The target is GlcNAc-PI de-N-acetylase from the Patescibacteria group.

Target sequence: MMIELKLDKNKSAAVIVAHPDDETIWMGGTIARNKDISWMVFVLCRESDPNRMPKFRKIMSDYYNVEGVICDLEDEGIMTVAESVPEIKSIIKKRLPNKKFDYIFTHGPKGDYGHPRHIGVHNAVRDMFSQEKANLKSIFYFAYQRELNIRKAIPDKTADFYVELSKDEWKAKRDVIKNLYGFSKMSFENISCSAIETFNN

Starting binder sequence: QPYYDEDYPWYNPNNPAYEEYQPFERFMAGAGDPNYELLEEFIDLLIDADLIDDDDDELIDAIIDAYVERLRQ

Predicted starting complex, target first:
């Protein structure tokens, strides 16, 4: 039975994800709803993408009104997951602000739907922050899985925690994906935006 | 990922990353369900014809969910 996710007021959180859109697809409603949290969205890939990078920055500043950092990890399938982990750790050490976060959010161990860069980010964040649990309130991992017969990710109904979005919150999340990032209405990125966001601890 | 060039690592079977990327590549190809691809095209045609609104996420999801439920039968 899933428990409703409750974040303490006036805490800091880092959302550490592979791609500009992951912060919105997997947890956009959670970010938007929790305005008392000091959020940082930290994205590993696509800083050099002339289309996606400006949209990410504008969405962070104008829509979420949160701090956003975007980096340029290789995203073309050259590195294996294992090879990507030390590079991801190096980028995080170099670019993530050296401050104490109360919460960390990141990809689940299977990369949500199996994306190798999601898996690499999960492994790196787990390795870097699991030994610091005494200073961290929680690490939350996205809890999603593949739909068996179509190109769609869905919430894992066996997850530890959930956030149920109102119709307005769900529409707002999908509007960011469609109208601000510019994904089509039938894209994987849009149809995978669920009205329920799910996490494991 | 718009990488369709045969020189990319996931299209080259001699690349060490090739085997790792195959399950992901298969999933993103829609698991080879040609009926779902036709459904996507049909929904796009209905939107293009103004028969359903492109912002009616509830209706679009309900259509997709009905299709998936039929497959599970």
């Amino acid at each position: 039975m899933m428990i409703e996710l409750k974040l303490d007021k006036n805490k800091s959180a880092a959302v550490i994800v592979a791609h500009p859109d992951d912060e919105t697809i997997w947890m956009g409603g959670t970010i938007a709803r929790n305005k008392d949290i000091s959020w940082m969205v930290f994205v590993l890939c696509r800083e050099s993408d002339p289309n996606r990078m400006p949209k990410f920055r504008k969405i962070m500043s104008d829509y979420y009104n949160v701090e956003g950092v975007i980096c340029d990890l290789e995203d073309e399938g050259i590195m294996t997951v294992a090879e990507s982990v030390p590079e991801i750790k190096s980028i995080i050490k170099k670019r993530l602000p050296n401050k104490k976060f109360d919460y960390i959010f990141t990809h689940g161990p299977k990369g949500d739907y199996g994306h190798p860069r999601h898996i690499g980010v999960h492994n790196a964040v787990r390795d870097m922050f699991s030994q610091e649990k005494a200073n961290l309130k929680s690490i939350f991992y996205f809890a999603y899985q593949r739909e068996l017969n179509i190109r769609k990710a869905i919430p894992d109904k066996t997850a530890d925690f959930y956030v149920e979005l109102s119709k307005d919150e769900w529409k707002a999340k999908r509007d960011v994906i469609k109208n601000l990032y510019g994904f089509s209405k039938m894209s994987f990125e849009n149809i995978s935006c669920s009205a329920i966001e799910t996490f494991n601890n | 990922q718009p990488y369709y060039d045969e020189d990319y690592p996931w299209y080259n079977p001699n690349n060490p990353a090739y085997e790792e990327y195959q399950p992901f590549e298969r999933f993103m190809a829609g698991a080879g369900d040609p009926n779902y691809e036709l459904l996507e095209e049909f929904i796009d045609l209905l939107i293009d014809a103004d028969l359903i609104d492109d912002d009616d996420d509830e209706l679009i999801d309900a259509i997709i969910d009905a299709y998936v439920e039929r497959l599970r039968q």

All structures here are predicted, and every binding outcome is computed from them rather than measured.

Problem: What do the swaps E20R in helix 1, D56K in a loop and D61S in helix 3 do to the starting binder?

Solution: Predicted affinity is far lower. In the parent, E20 hydrogen-bonds to the backbone of target V81, and D61 forms a salt bridge with target R174. The variant cannot be placed reliably, but losing these acidic groups is a plausible cause.

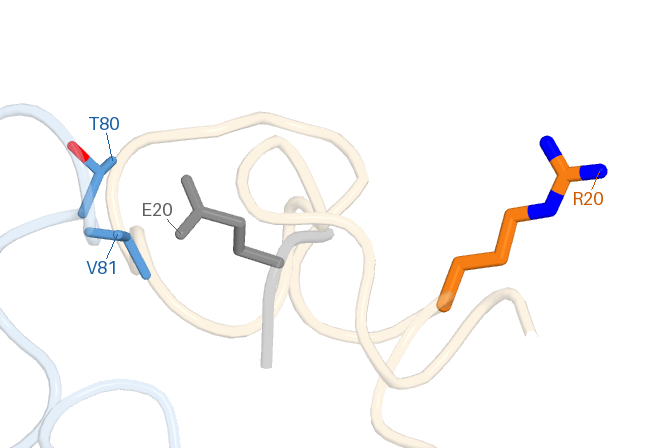
E20R on the parent's pose near target T80 and V81, with the old side chain gray, the new one orange and target residues blue. Here and below, any dashes link polar atoms that lie close in one sampled model; the discussion ignores those that don't recur across predictions.

Problem: How does the starting binder respond to loop swap W10Q together with D61E?

Solution: Predicted affinity is about the same, and neither swap is kept. Binder Q10 gives up tryptophan's packing against target E76 and G77, and the pose shifts. The longer E61 retains target W170 and R174 while adding a salt bridge to K152, so a loss and a gain may cancel.

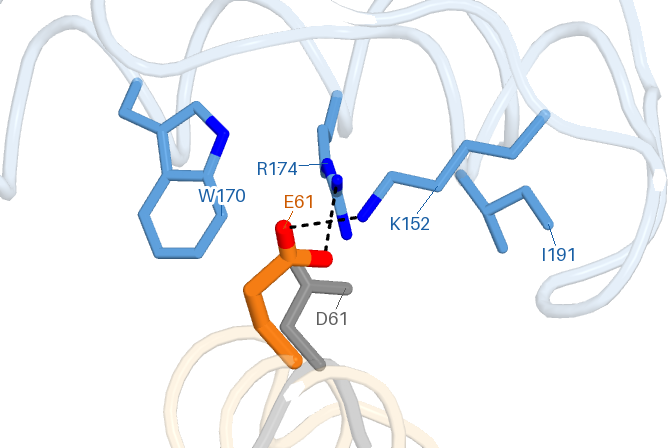
D61E beside target K152, W170 and R174.

Problem: What if D61E comes with F27W in helix 1 and Y36S in helix 2?

Solution: This design is expected to be a stronger binder and becomes the parent. Binder W27 lays a larger ring against the same target residues, Y113, R146, R151 and F188. The small S36 trades packing on target I150 for a hydrogen bond to the R151 backbone, and E61 again reaches target K152. Any of the three may contribute.

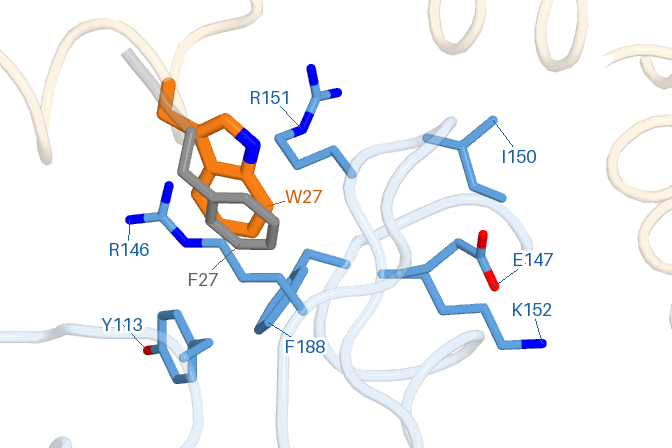
F27W among target Y113, R146, R151 and F188.

Problem: How do W27Y and the helix 3 swap L71N affect this parent?

Solution: A much weaker binder is predicted. Binder Y27 gains a hydrogen bond to the backbone of target K152 but loses the aromatic partners Y113 and F188. N71 only grazes target N149, where leucine packed. The new polar bond probably cannot replace the lost packing.

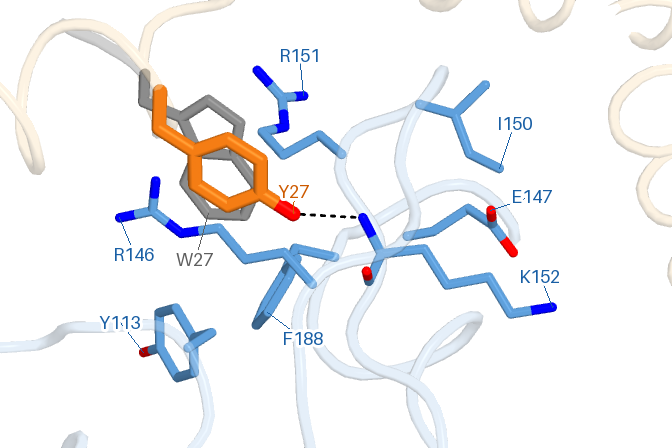
W27Y with target Y113, R146, R151, K152 and F188.

Problem: What follows from the conservative swaps L39V in helix 2 and D57E and E61D in helix 3?

Solution: Predicted affinity falls steeply. The shorter V39 no longer reaches target I150 or M186. Binder E57 keeps its salt bridge to target K178 but loses K171 and W170, whereas binder D61 keeps its partners. Side-chain length at 39 and 57 may therefore matter even when the chemistry is preserved.

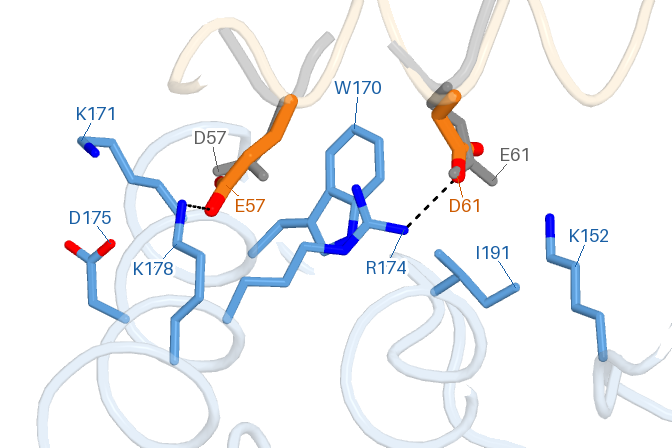
D57E and E61D near target K152, W170, K171, R174 and K178.

Problem: What is the effect of loop swap G30T with E61P and V68Y in helix 3?

Solution: The design is expected to bind far more weakly, and it has no dependable pose. Proline removes E61's salt bridges to target K152 and R174 and may distort the helix. Tyrosine could also crowd target E147 and I150, against which binder V68 rests.

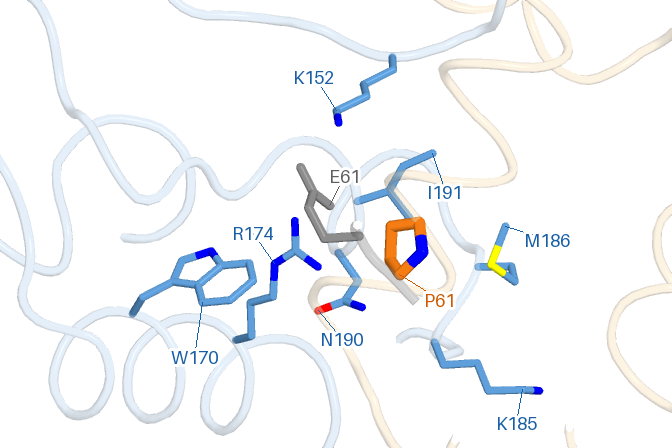
E61P on the parent's pose, near target K152, W170 and R174.

Problem: How do Y21V, D33F and D57K, one in each helix, work out together?

Solution: Predicted affinity is much lower. With the variant's placement uncertain, only the parent offers clues. There Y21 packs against target G77 and P116 and hydrogen-bonds to R117, a bond valine's side chain cannot make. Binder D57 pairs with target K171 and K178, which would probably repel a lysine.

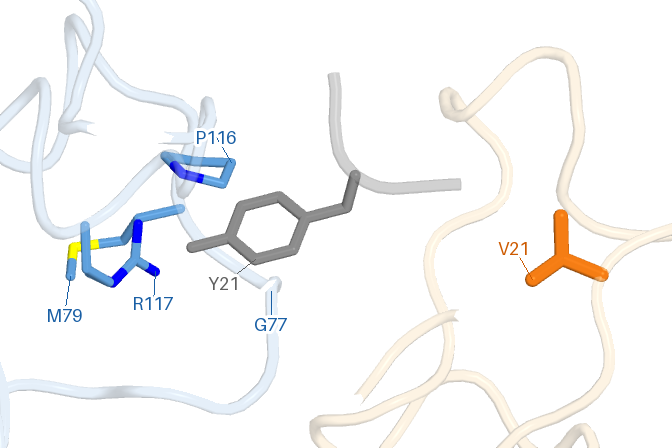
Y21V on the parent's pose, beside target G77, P116 and R117.

Problem: What comes of Q1M and F4 in place of Y4 in the opening loop, plus F24L in helix 1?

Solution: Predicted affinity is higher, and Q1M, Y4F and F24L are carried forward. Binder M1 now packs against target E189, and F4 brushes target R151. L24 keeps target Y113 and H115 while releasing G114 and P116. Nearby, binder Y21 gains target H115 and W27 bonds to the backbone of target E147. Leucine may let the helix settle better, though its share is not isolated.

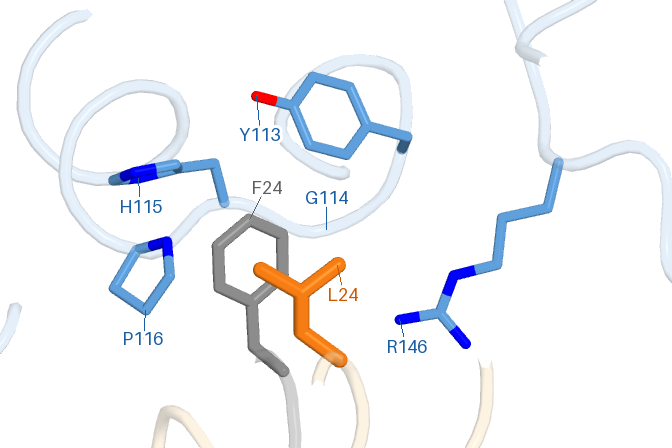
F24L against target Y113, G114, H115 and P116.

Problem: Where do A17K and M28F in helix 1, with L39H, take the new parent?

Solution: They give a far weaker predicted binder, with no trustworthy pose. In the parent, A17 lies against target G77 and T80, M28 against target R151, and L39 against target M186. Extra bulk at 17 or 28, or a polar ring beside the target's methionine, could be responsible.

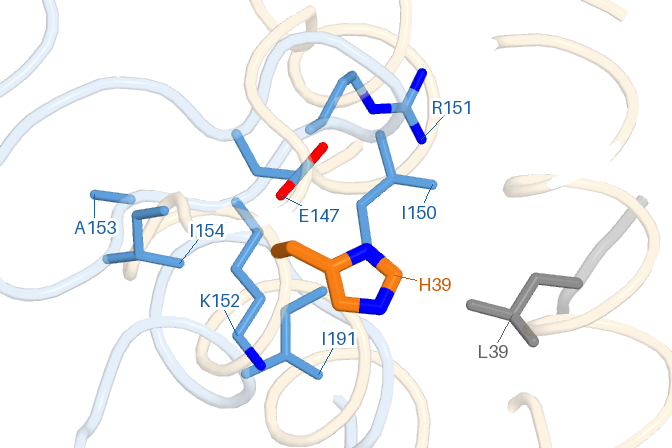
L39H on the parent's pose, with target I150, R151, K152 and I191.

Problem: What happens with P9E in the opening loop and D65H in helix 3?

Solution: Predicted affinity drops sharply. Binder P9 rests on target E76 and G77, and D65 lightly touches target K152, but neither replacement holds a lasting contact. Glutamate may be unwelcome beside the acidic E76. The salt bridge from binder D33 to target R151 also disappears.

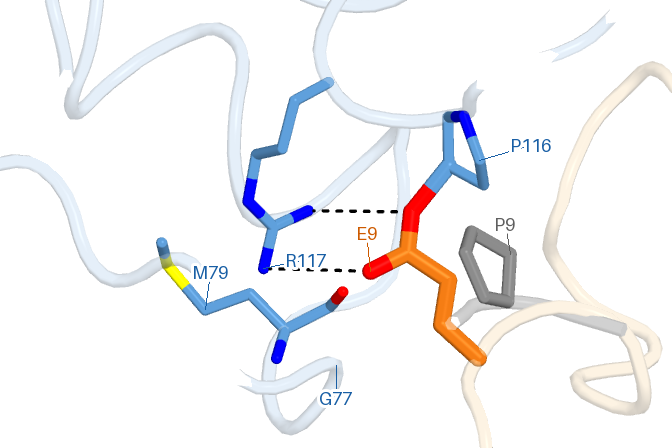
P9E near target G77, M79, P116 and R117, with the parent laid onto the new pose.

Problem: How does the parent take G32P and D44Y in helix 2, along with D57P?

Solution: The result is expected to be a much weaker binder, and its position on the target is unresolved. The swaps remove the acids that pair with target K185 (binder D44) and with target K171 and K178 (binder D57). Prolines may also strain both helices.

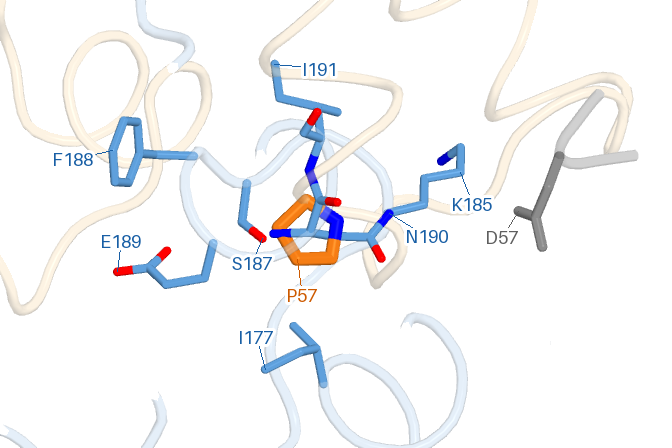
D57P on the parent's pose, with target I177, K185, E189 and N190.

Problem: What does Y21M do in combination with E58R and I64V in helix 3?

Solution: Predicted affinity is far below the parent's. Binder M21 loses the ring's contacts with target G77, H115 and P116, and the pose moves. R58 puts a positive charge next to target K167 in place of a salt bridge. V64, one carbon smaller, loses firm packing against target M186 and I191. Each is a plausible cost.

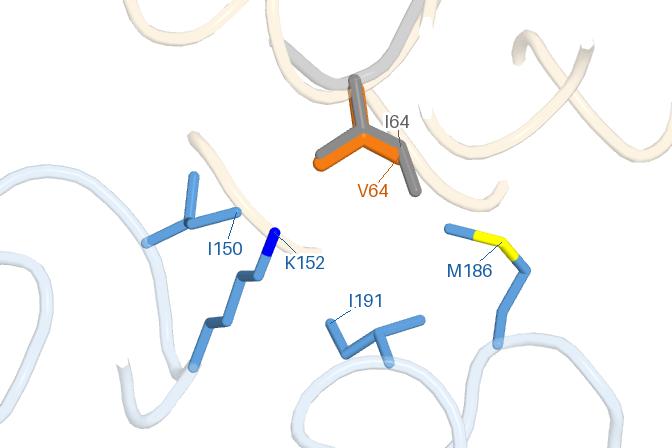
I64V beside target I150, K152, M186 and I191.

Problem: What results from loop swap N15H with E20K and E61S?

Solution: Much weaker binding is predicted. Binder H15 loses the hydrogen bond to the backbone of target E76, and K20 leaves target T80 and V81. S61 still touches target W170 but cannot form salt bridges with K152 and R174. Polar anchors thus appear to loosen at separate parts of the interface.

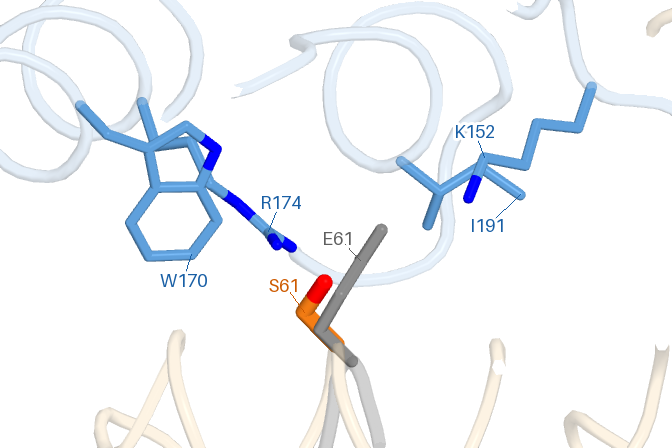
E61S with target K152, W170 and R174.

Problem: How do E40W in helix 2 and D54K in the following loop compare with the parent?

Solution: Predicted affinity is far lower, and no reliable pose emerges. In the parent, E40 lies against target M186, where tryptophan may be too bulky. Binder D54 sits at the edge of target K185, so lysine could bring like charges together.

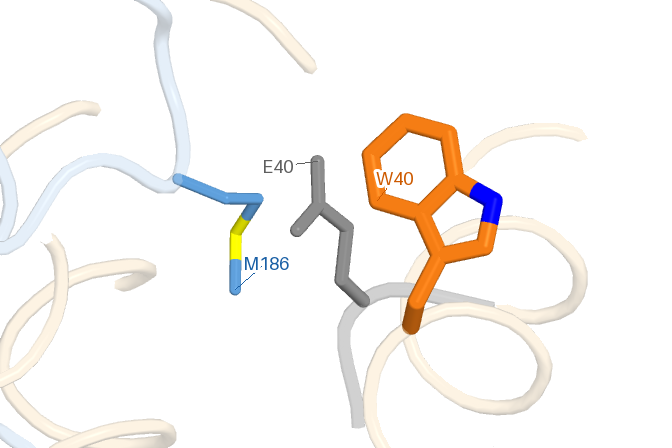
E40W on the parent's pose, next to target M186.

Problem: What do the adjacent helix 2 swaps G32A and D33G do?

Solution: The design is expected to be a stronger binder and becomes the parent. The methyl group of A32 packs against target I150, which glycine only skimmed. G33 gives up the salt bridge to target R151, but binder E37 takes it over, and binder I60 gains target K185. Small residues here may allow a closer fit to the target loop.

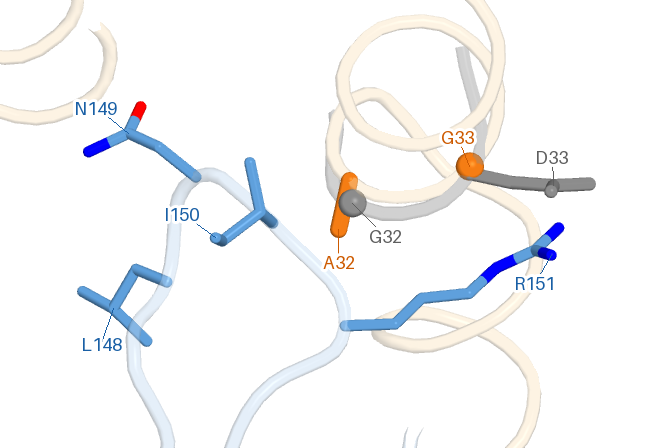
G32A and D33G along target N149, I150 and R151.

Problem: What if helix 2 now receives G33E, S36Y and E37Y?

Solution: There is a large fall in predicted affinity. Binder Y36 packs against target I150, M186 and I191 and bonds to the M186 backbone, but abandons serine's bond to R151. Y37 loses the salt bridge to that same arginine, and E33 finds no stable partner. With the contact from binder N35 to target N149 also gone, the hold on this loop seems to matter more than the added packing.

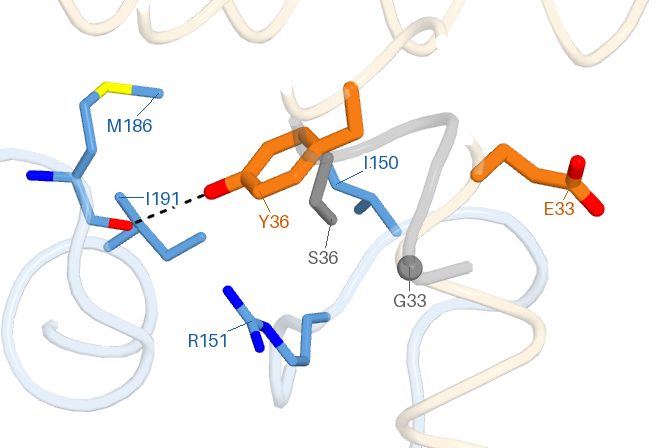
S36Y and G33E near target I150, R151, M186 and I191.

Problem: How does a design with loop swap D7S, L24Y and V68A fare?

Solution: It is predicted to be a far weaker binder, which the contacts do not readily explain. Binder position 7 stays off the target, Y24 adds target G114 to Y113 and H115, and A68 still meets target E147 and I150. Binder I60 does lose target K185, while D65 gains a salt bridge to target K152.

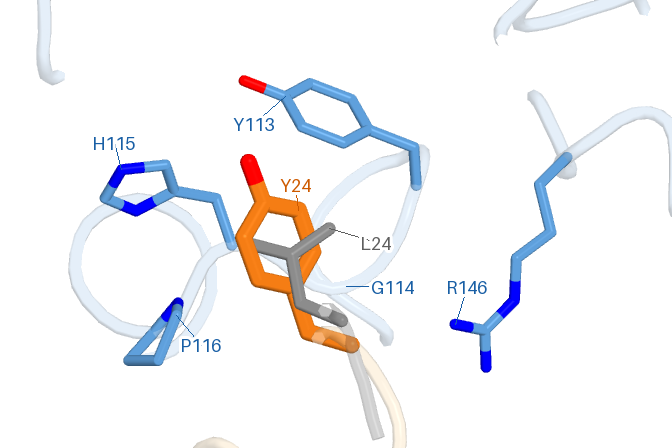
L24Y beside target Y113, G114 and H115.

Problem: What is the outcome of A17L and E20Q with loop swap D55Q?

Solution: Predicted affinity is lower. Binder L17 extends its packing to target I78 and M79, but Q20 keeps only target T80 and loses the V81 backbone bond. Q55 drops a faint contact with target K171, and binder E37 loses target R151. The extra packing apparently does not cover these losses.

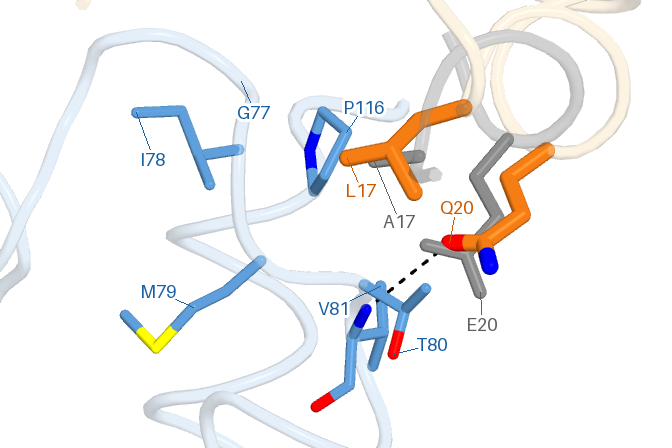
A17L and E20Q along target G77, I78, M79, T80 and V81.

The best design overall is the one produced by G32A and D33G, which also carries Q1M, Y4F, F24L, F27W, Y36S and D61E. Its predicted affinity is far higher than the starting binder's, and its interface is modelled with confidence.

Final binder sequence: MPYFDEDYPWYNPNNPAYEEYQPLERWMAGAAGPNSELLEEFIDLLIDADLIDDDDDELIEAIIDAYVERLRQ

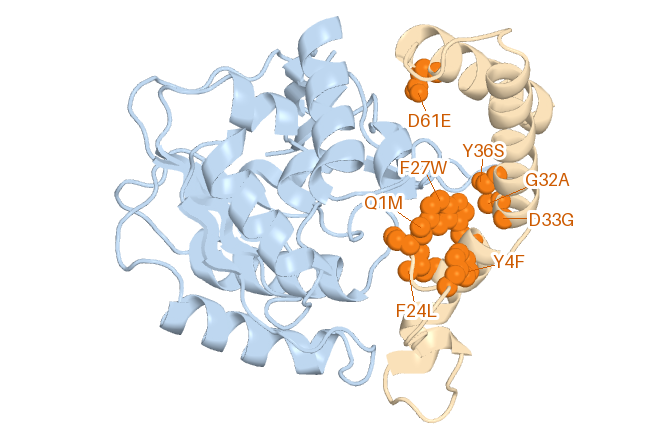
The final complex, with the target pale blue, the binder pale orange and side chains that differ from the start as orange spheres.

Because the swaps came in groups, this target's preferences at single positions are inferences. In binder helix 1, the predictions favor tryptophan at 27 against target Y113, R146, R151 and F188, with leucine at 24 and tyrosine at 21 along target residues 113 to 116. They also favor a small alanine at 17 and glutamate at 20 to meet the backbone of target V81.

In helix 2, they favor small side chains at 32, 33 and 36, with N35 and E37 helping to hold the target loop from N149 to R151, and leucine at 39 against target M186. In helix 3, they favor the acids D57, E58 and E61 facing the basic surface around target W170, including K152, K167 and R174. Binder I64 and V68 supply nonpolar packing against target M186, I191 and I150.

The predictions disfavor designs that put positive charges in place of the interface acids, add prolines to the helices, trim the packing residues at 21, 27, 39 or 64, or gain bulk at the expense of the hydrogen bonds to the backbone of target V81 and R151.